Mutating a nanobody against an XRE family regulator

The target is an XRE family transcriptional regulator from Dehalococcoides, possibly a single domain of it. Its site combines several helices, a short strand and nearby loops, and the binder is a nanobody (VHH). All structures and outcomes here come from computation rather than experiment.

Target sequence: MSANATIVVMNNITVANNLLSALINLQDDLKLSNTAFAAKLGINRQLWQMTKSGIRPIHLTILKAVIRNFPQLIPEVIVHMSIKDGNETN

Starting nanobody: QVQLQESGGGLVQAGGSLRLSCAASGQTLSTYDVGWFRQAPGKEREFVALIDKDENDGYYADSVQGRFTISRDNAETTVYLQMNSLKPEDTAVYYCAAIRVTGRYYVEITHYWGQGTQVTVSS

Predicted complex (target, then binder):
């Protein structure tokens, strides 16, 4: 009998200080429910909940909504859109 | 660290119903969003349903909308998935996951998975 005791690896999704973190923090600072925050963005509540829970990545619909409704976060949108693996030029 | 146990799976005829349960050992789930996911053999794990910790609202994959209902018990120690009008394509191992969002500058979204329960829907 092989004794392969394996710790079940928990899936973790880390969101570094970026656009998603900024949006989650803004919702928390405003003390808004998921329903109210989605309404303030003018987006579907399910879209926001799935994004916040790490089930789906940030969709273009959310980027457009942030630009329209929270212009103070436009720098974070720009950084989010400009990040690419291997896009360094010499 | 939360430990989760699913129960309520089994064999059922198409058109039938099952209720799955997800319970944390020795604690409530009141501070977690809780989701159900499923994985059929040879397929990727897919989202089924999620219940929000703050509003107790359910969110569903399109394939199960109107047939499945996610809920919490009054004590918030158990999350249920009521599965009605079951179809053979619902056959899968169903996993629950507790989801926590923590941190400020380094926001972490953490999923804690149960071991799964088999659901088999015969035609």

Numbering is sequential along each chain, not by an antibody scheme. At the start, the binder's CDR2 faces target Ser33 to Thr35 and the helix bearing Arg45 to Met50. CDR3 reaches the target strand at Thr14 and Val15, the helical face from Ser21 to Asp29, and Ser53. Each round mutates the baseline, the best design so far. Mutated residues are always the binder's, and the partners they touch are the target's.

Round 1. Valine in place of Leu50 accompanies glycine in place of Asp57, both in CDR2. Leu50 rests against Gln49 and Met50, and Asp57 forms a salt bridge with Arg45. Compared with the baseline, this variant shows a large loss in predicted affinity. No reliable pose emerges, perhaps because both side chains shrink at once beside the same helix.

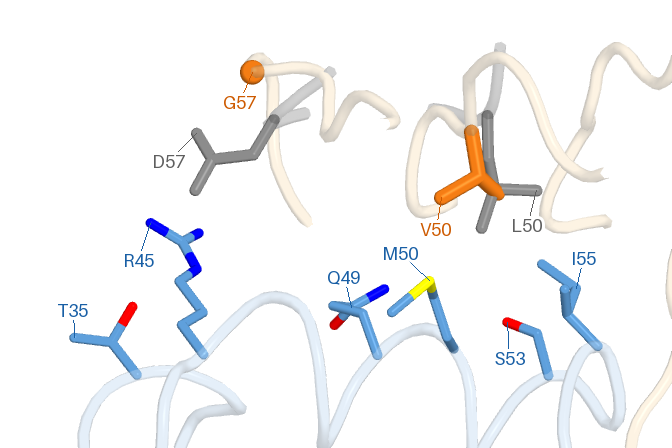
Valine at 50 and glycine at 57 near target Arg45, Gln49 and Met50, with old side chains gray, new ones orange and target residues blue. The close-ups each come from a single predicted structure, whose polar contacts are dashed; the description keeps to bonds found in a majority of the models.

Round 2. CDR3 receives isoleucine in place of Val101, leucine in place of Val107 and proline in place of Thr110. Both valines contact Ile24, Val107 also meets Ser21, and Thr110 grazes Asn12. What these mutations do is sharply reduce predicted binding. The binder's placement becomes uncertain; larger side chains may crowd Ile24, or proline may distort the loop.

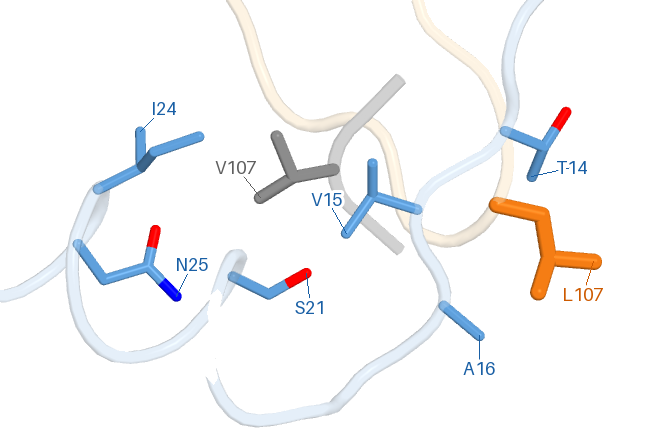
Leucine at 107, overlaid on the baseline pose, near target Ala16, Ser21 and Ile24.

Round 3. Isoleucine in place of Leu50, which lies against Gln49 and Met50, joins histidine in place of Thr110, which skims Asn12. Applied to this binder, the pair is predicted to be beneficial, and it becomes the baseline. Ile50 makes only light contacts, while His110 settles against Ile13. Binder Val101 gains Lys52, although binder Glu55 and Tyr59 lose contacts with Arg45. Covering the nonpolar Ile13 with a ring may help, but neither mutation is tested alone.

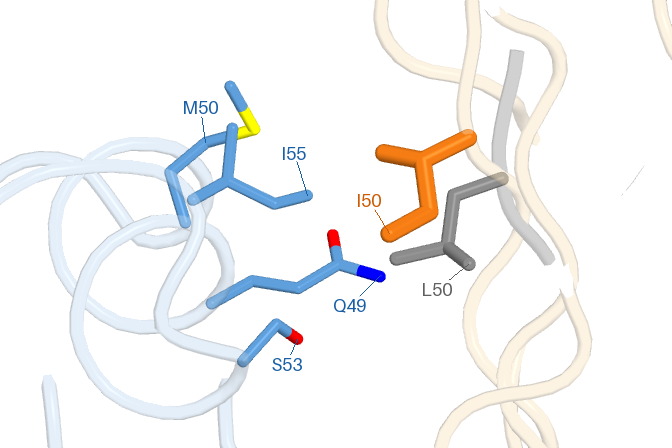
Isoleucine at 50 near target Gln49, Met50, Ser53 and Ile55.

Round 4. CDR2 takes leucine in place of Asp52 and glycine in place of Asp57. Asp52 hydrogen-bonds to Asn34 and touches Gln49, while Asp57 pairs with Arg45. In short, the prediction is far worse. The model finds no dependable pose, plausibly because two carboxylates vanish from a polar, positively charged patch.

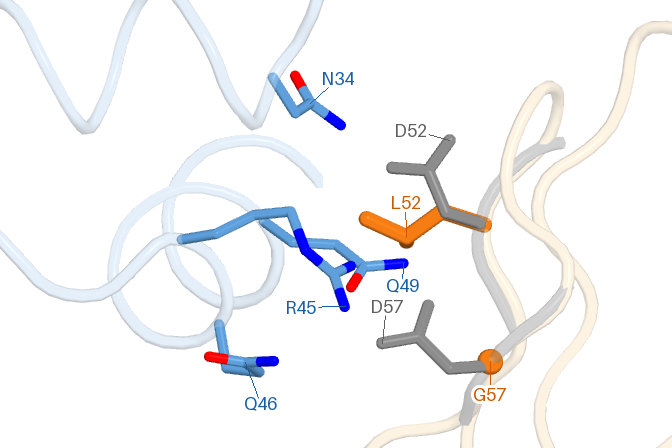
Leucine at 52 and glycine at 57, overlaid on the baseline pose, near target Asn34, Arg45 and Gln49.

Round 5. The CDR3 mutations are valine in place of Ile99, arginine in place of Gly103 and serine in place of Tyr112. Ile99 contacts Ser53, Gly103 brushes Asn25, and Tyr112 lies against Asn11. The predicted binding outcome, relative to the baseline, is a large loss. With no settled pose, contacts cannot explain it, though replacing glycine may restrict the loop's shape.

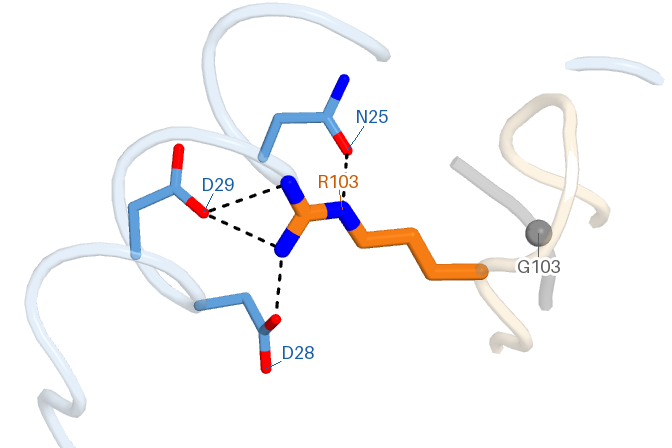
Arginine at 103 near target Asn25, Asp28 and Asp29.

Round 6. Glutamate in place of Asp57, the salt-bridge partner of Arg45, comes with tryptophan in place of His110, which covers Ile13. Consider the result: predicted binding worsens greatly. The complex has no trustworthy geometry. Charge is conserved at 57, so the extra length there or the bulk at 110 may be responsible.

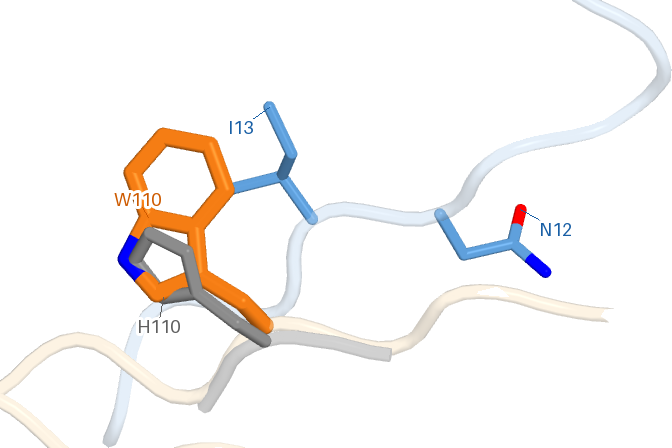
Tryptophan at 110 near target Asn12 and Ile13.

Round 7. This variant has phenylalanine in place of Asp52, glutamine in place of Tyr106 and tryptophan in place of Tyr112. Asp52 engages Asn34 and Gln49, Tyr106 has no lasting partner, and Tyr112 touches Asn11. Against the target, it shows a steep drop in computed affinity. No pose is well defined; one possible cause is that phenylalanine cannot hydrogen-bond to Asn34.

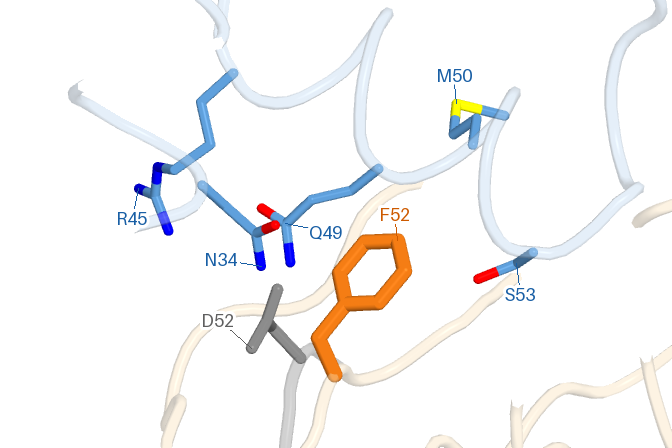
Phenylalanine at 52 near target Asn34, Arg45 and Gln49.

Round 8. Histidine in place of Asp52, which meets Asn34 and Gln49, is combined with threonine in place of Ile99, which meets Ser53. Their effect is to weaken modelled binding severely, leaving no reliable pose. All three replacements of Asp52 are larger and lack its negative charge, suggesting that a small acid suits this spot, although each comes with other mutations.

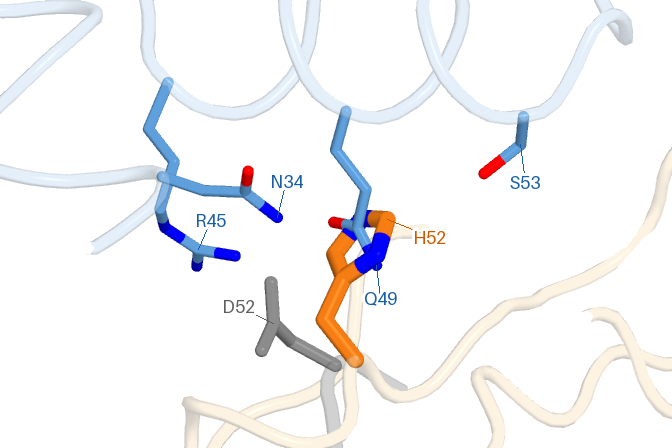
Histidine at 52, overlaid on the baseline pose, near target Asn34, Arg45 and Gln49.

Round 9. Leucine goes in place of Ile51, which grazes Gln49, and tyrosine in place of Ile109, which touches Ser53 and forms a backbone hydrogen bond with Thr14. In this binder, the combination is predicted to be highly detrimental. Docking is uncertain, and tyrosine may be too large to fit between the target's strand and helix.

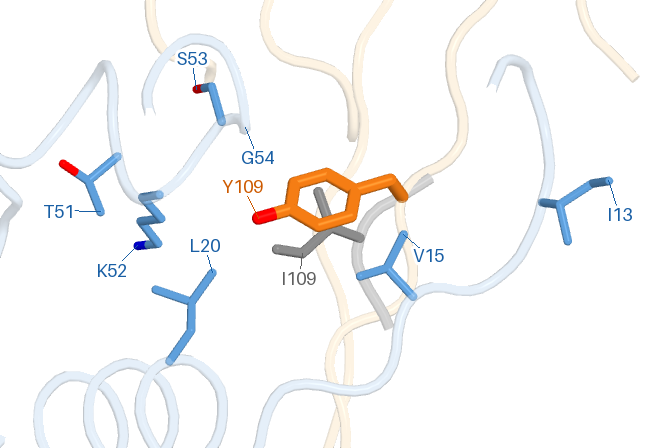
Tyrosine at 109 near target Val15, Leu20 and Ser53.

Round 10. CDR3 takes leucine in place of Ile109, the partner of Thr14 and Ser53, and valine in place of Tyr112, which contacts Asn11. Summed up, the prediction is much worse, with no credible pose. Leucine matches isoleucine in size but lacks the beta branch that favors an extended backbone, so shape may matter at 109.

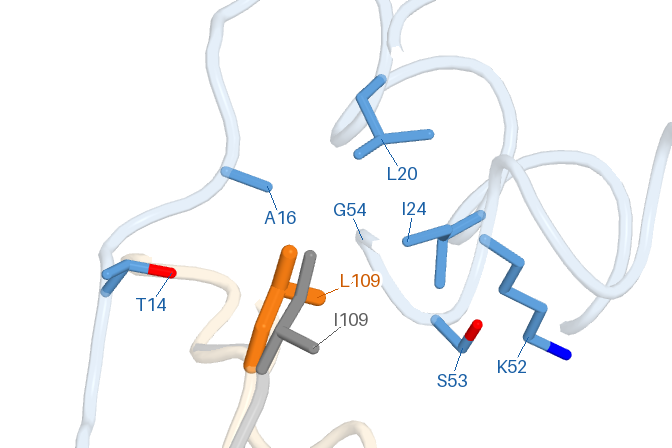
Leucine at 109 near target Thr14, Leu20 and Ser53.

Round 11. The mutations are serine in place of Asp33 in CDR1, threonine in place of Val107 and serine in place of His110. Asp33 brushes Gln49 and Ser53, and His110 covers Ile13. Val107 pairs with the Ala16 backbone and nestles against Ala16, Ser21 and Ile24. The computed outcome against the baseline is a heavy loss, and the pose is unresolved. Hydroxyl groups probably suit these largely nonpolar CDR3 contacts poorly.

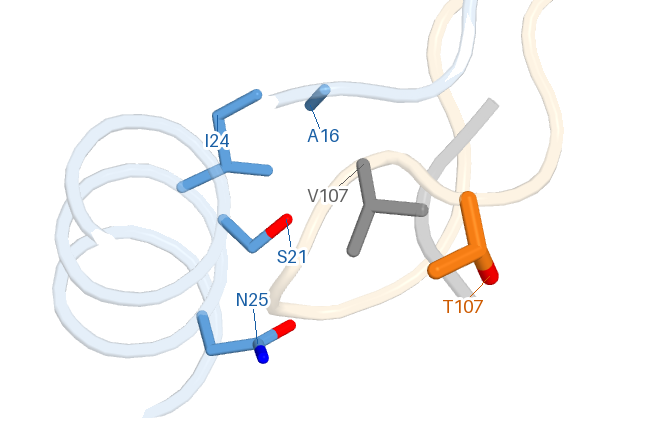
Threonine at 107, overlaid on the baseline pose, near target Ala16, Ser21 and Ile24.

Round 12. Serine in place of Asp57 and serine in place of Tyr59 accompany tyrosine in place of His111. Asp57 pairs with Arg45, Tyr59 contacts Gln46 and Met50, and His111 bonds to the backbones of Asn12 and Ser53. Taken together, they improve predicted binding and are carried forward. Ser57 touches Arg45 without a salt bridge, Ser59 hydrogen-bonds to Arg45 and Gln49, and Tyr111 keeps both bonds. Binder Glu55 gains contacts from Ser33 to Thr35, while binder Ile99 and Val101 lose Ser53 and Lys52, respectively. Smaller side chains may let CDR2 seat more snugly.

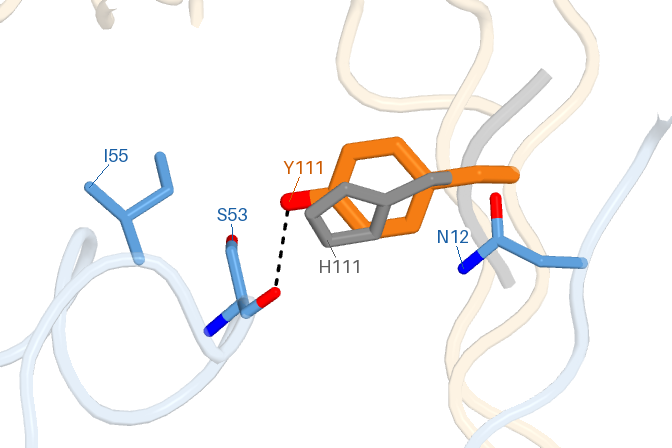
Tyrosine at 111 near target Asn12, Ser53 and Ile55.

Round 13. CDR3 receives alanine in place of Val107, arginine in place of Ile109 and phenylalanine in place of Tyr111. The original residues pair through their backbones with Ala16, Thr14 and Asn12, respectively, and Tyr111 also bonds to Ser53. This variant shows a large loss in expected affinity. The pairing slips by one residue, to Val15, Ile13 and Asn11. Arg109 gains bonds to the Thr51 and Lys52 backbones, but Phe111 lacks the Ser53 bond and binder Arg104 loses its salt bridge to Asp29. The new bonds apparently cannot offset the shift.

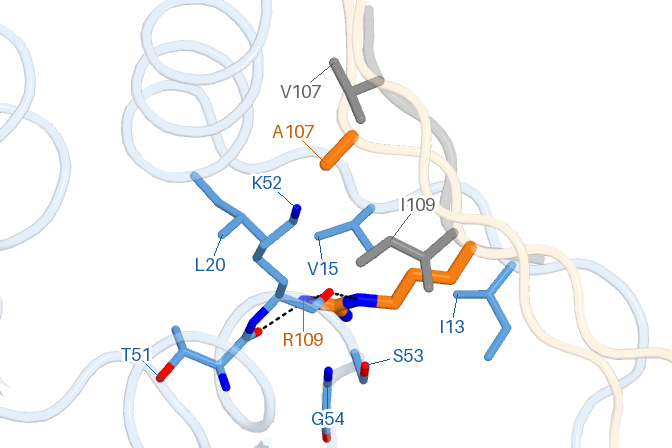
Arginine at 109 and alanine at 107 near target Ile13, Val15, Leu20 and Lys52.

Round 14. CDR2 takes alanine in place of Gly58, whose backbone bonds to Arg45, and arginine in place of Ser59, which bonds to Arg45 and Gln49. What the pair does is cut predicted binding sharply. No firm pose remains; arginine may repel target Arg45, and alanine may strain the backbone.

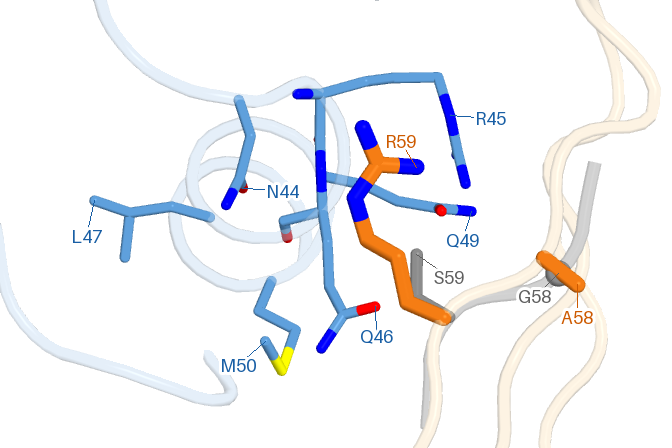
Arginine at 59 and alanine at 58, overlaid on the baseline pose, near target Arg45, Gln46 and Gln49.

Round 15. Glycine in place of Ile51 joins histidine in place of Tyr112. The old residues only skim Gln49 and Asn11, respectively. Applied here, the mutations are predicted to be beneficial, and both enter the baseline. The Gly51 backbone hydrogen-bonds to Gln49, and binder Tyr111 now rests on Asn12, while His112 has no persistent partner. Glycine's flexibility may permit the new bond, although its contribution is not isolated.

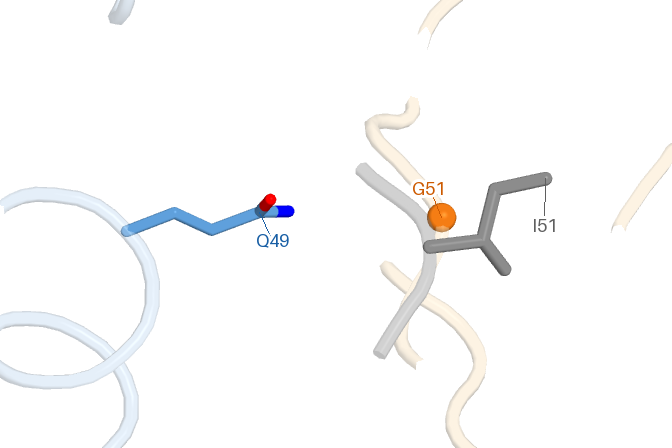
Glycine at 51 near target Gln49.

Round 16. This round puts tyrosine in place of Ser59, leucine in place of Ile109 and phenylalanine in place of Tyr111. Ser59 bonds to Arg45 and Gln49, Ile109 meets Thr14 and Ser53, and Tyr111 meets Asn12 and Ser53. In brief, predicted binding is far worse. The pose is indeterminate, and losing the hydrogen bonds of the Ser59 and Tyr111 side chains is a plausible cause.

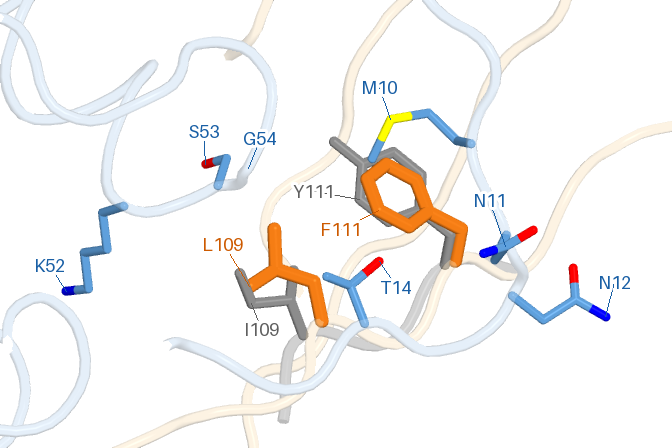
Leucine at 109 and phenylalanine at 111, overlaid on the baseline pose, near target Asn12, Thr14 and Ser53.

Round 17. Aspartate in place of Ser59, the partner of Arg45, Gln46 and Gln49, comes with lysine in place of Arg104, which engages Asn25 and forms a salt bridge with Asp29. The predicted outcome relative to the baseline is a loss. Asp59 forms a salt bridge with Arg45, but binder positions 51 and 59 both lose their bonds to Gln49. Lys104 keeps only the backbone bond to Asn25. The new ion pair seems not to repay these losses.

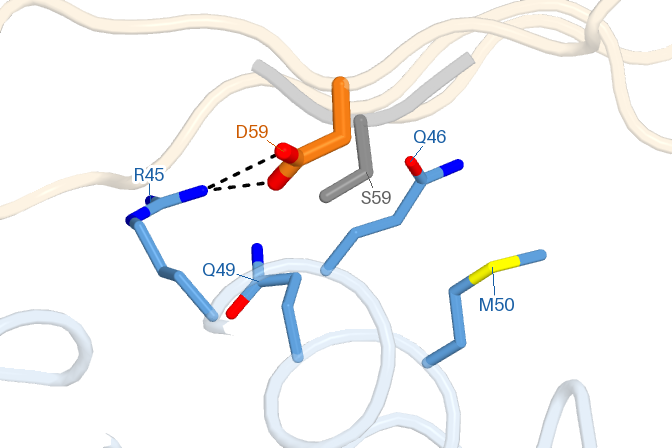
Aspartate at 59 near target Arg45, Gln46 and Gln49.

Round 18. The mutations are threonine in place of Ser57, tyrosine in place of Arg104 and valine in place of Ile109. Ser57 touches Arg45, Arg104 engages Asn25 and Asp29, and Ile109 meets Thr14 and Ser53. Considered together, they worsen modelled binding. Thr57 and Val109 retain their partners, whereas Tyr104 keeps only the backbone bond to Asn25. As with lysine, the lost side-chain contacts at 104 are a likely contributor.

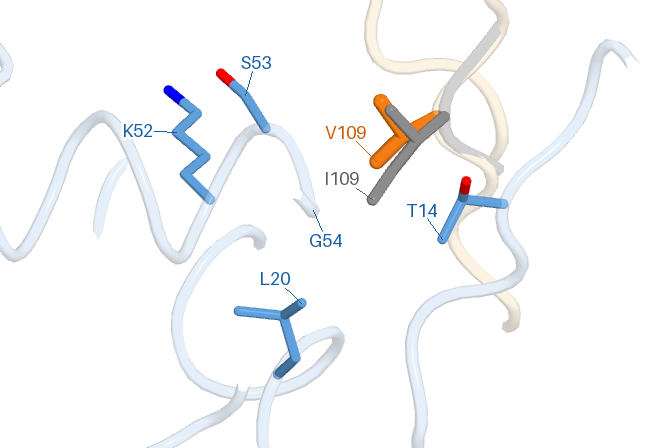
Valine at 109 near target Thr14, Leu20 and Ser53.

The best design is that of round 15. It carries Ile50, Gly51, Ser57, Ser59, His110, Tyr111 and His112, and is predicted to bind far better than the start, with a confidently modelled interface.

Final nanobody: QVQLQESGGGLVQAGGSLRLSCAASGQTLSTYDVGWFRQAPGKEREFVAIGDKDENSGSYADSVQGRFTISRDNAETTVYLQMNSLKPEDTAVYYCAAIRVTGRYYVEIHYHWGQGTQVTVSS

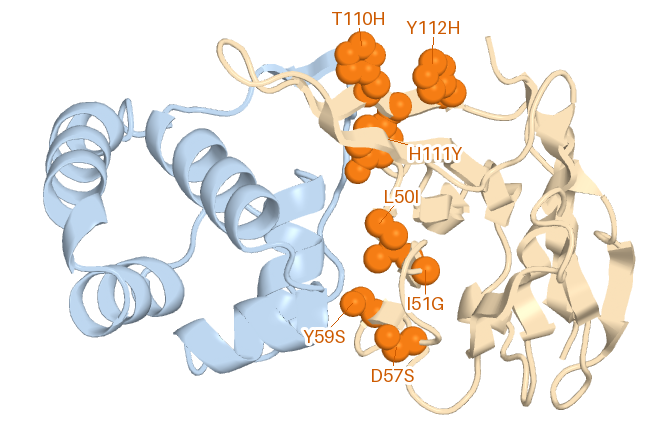
The final complex, with the target pale blue, the binder pale orange and side chains that differ from the start as orange spheres.

Because every round combines mutations, preferences at single positions remain inferences. In CDR3, the predictions favor backbone pairing of binder positions 107, 109 and 111 with target Ala16, Thr14 and Asn12. They favor valine at 107 against target Ile24, isoleucine at 109, histidine at 110 over target Ile13, and a side chain at 111 that can hydrogen-bond to the target Ser53 backbone. Arginine at 104 supplies the salt bridge to target Asp29.

In CDR2, they favor the acids Asp52 and Glu55 near target Asn34 and Thr35, with small binder residues, Gly51, Ser57, Gly58 and Ser59, around target Arg45 and Gln49. Binder Phe37, Phe47 and Ile50 provide nonpolar cover for target Ile55. The predictions disfavor bulky replacements at binder position 52, large or charged residues at 59, phenylalanine at 111, loss of Arg104, and changes that shift the strand pairing.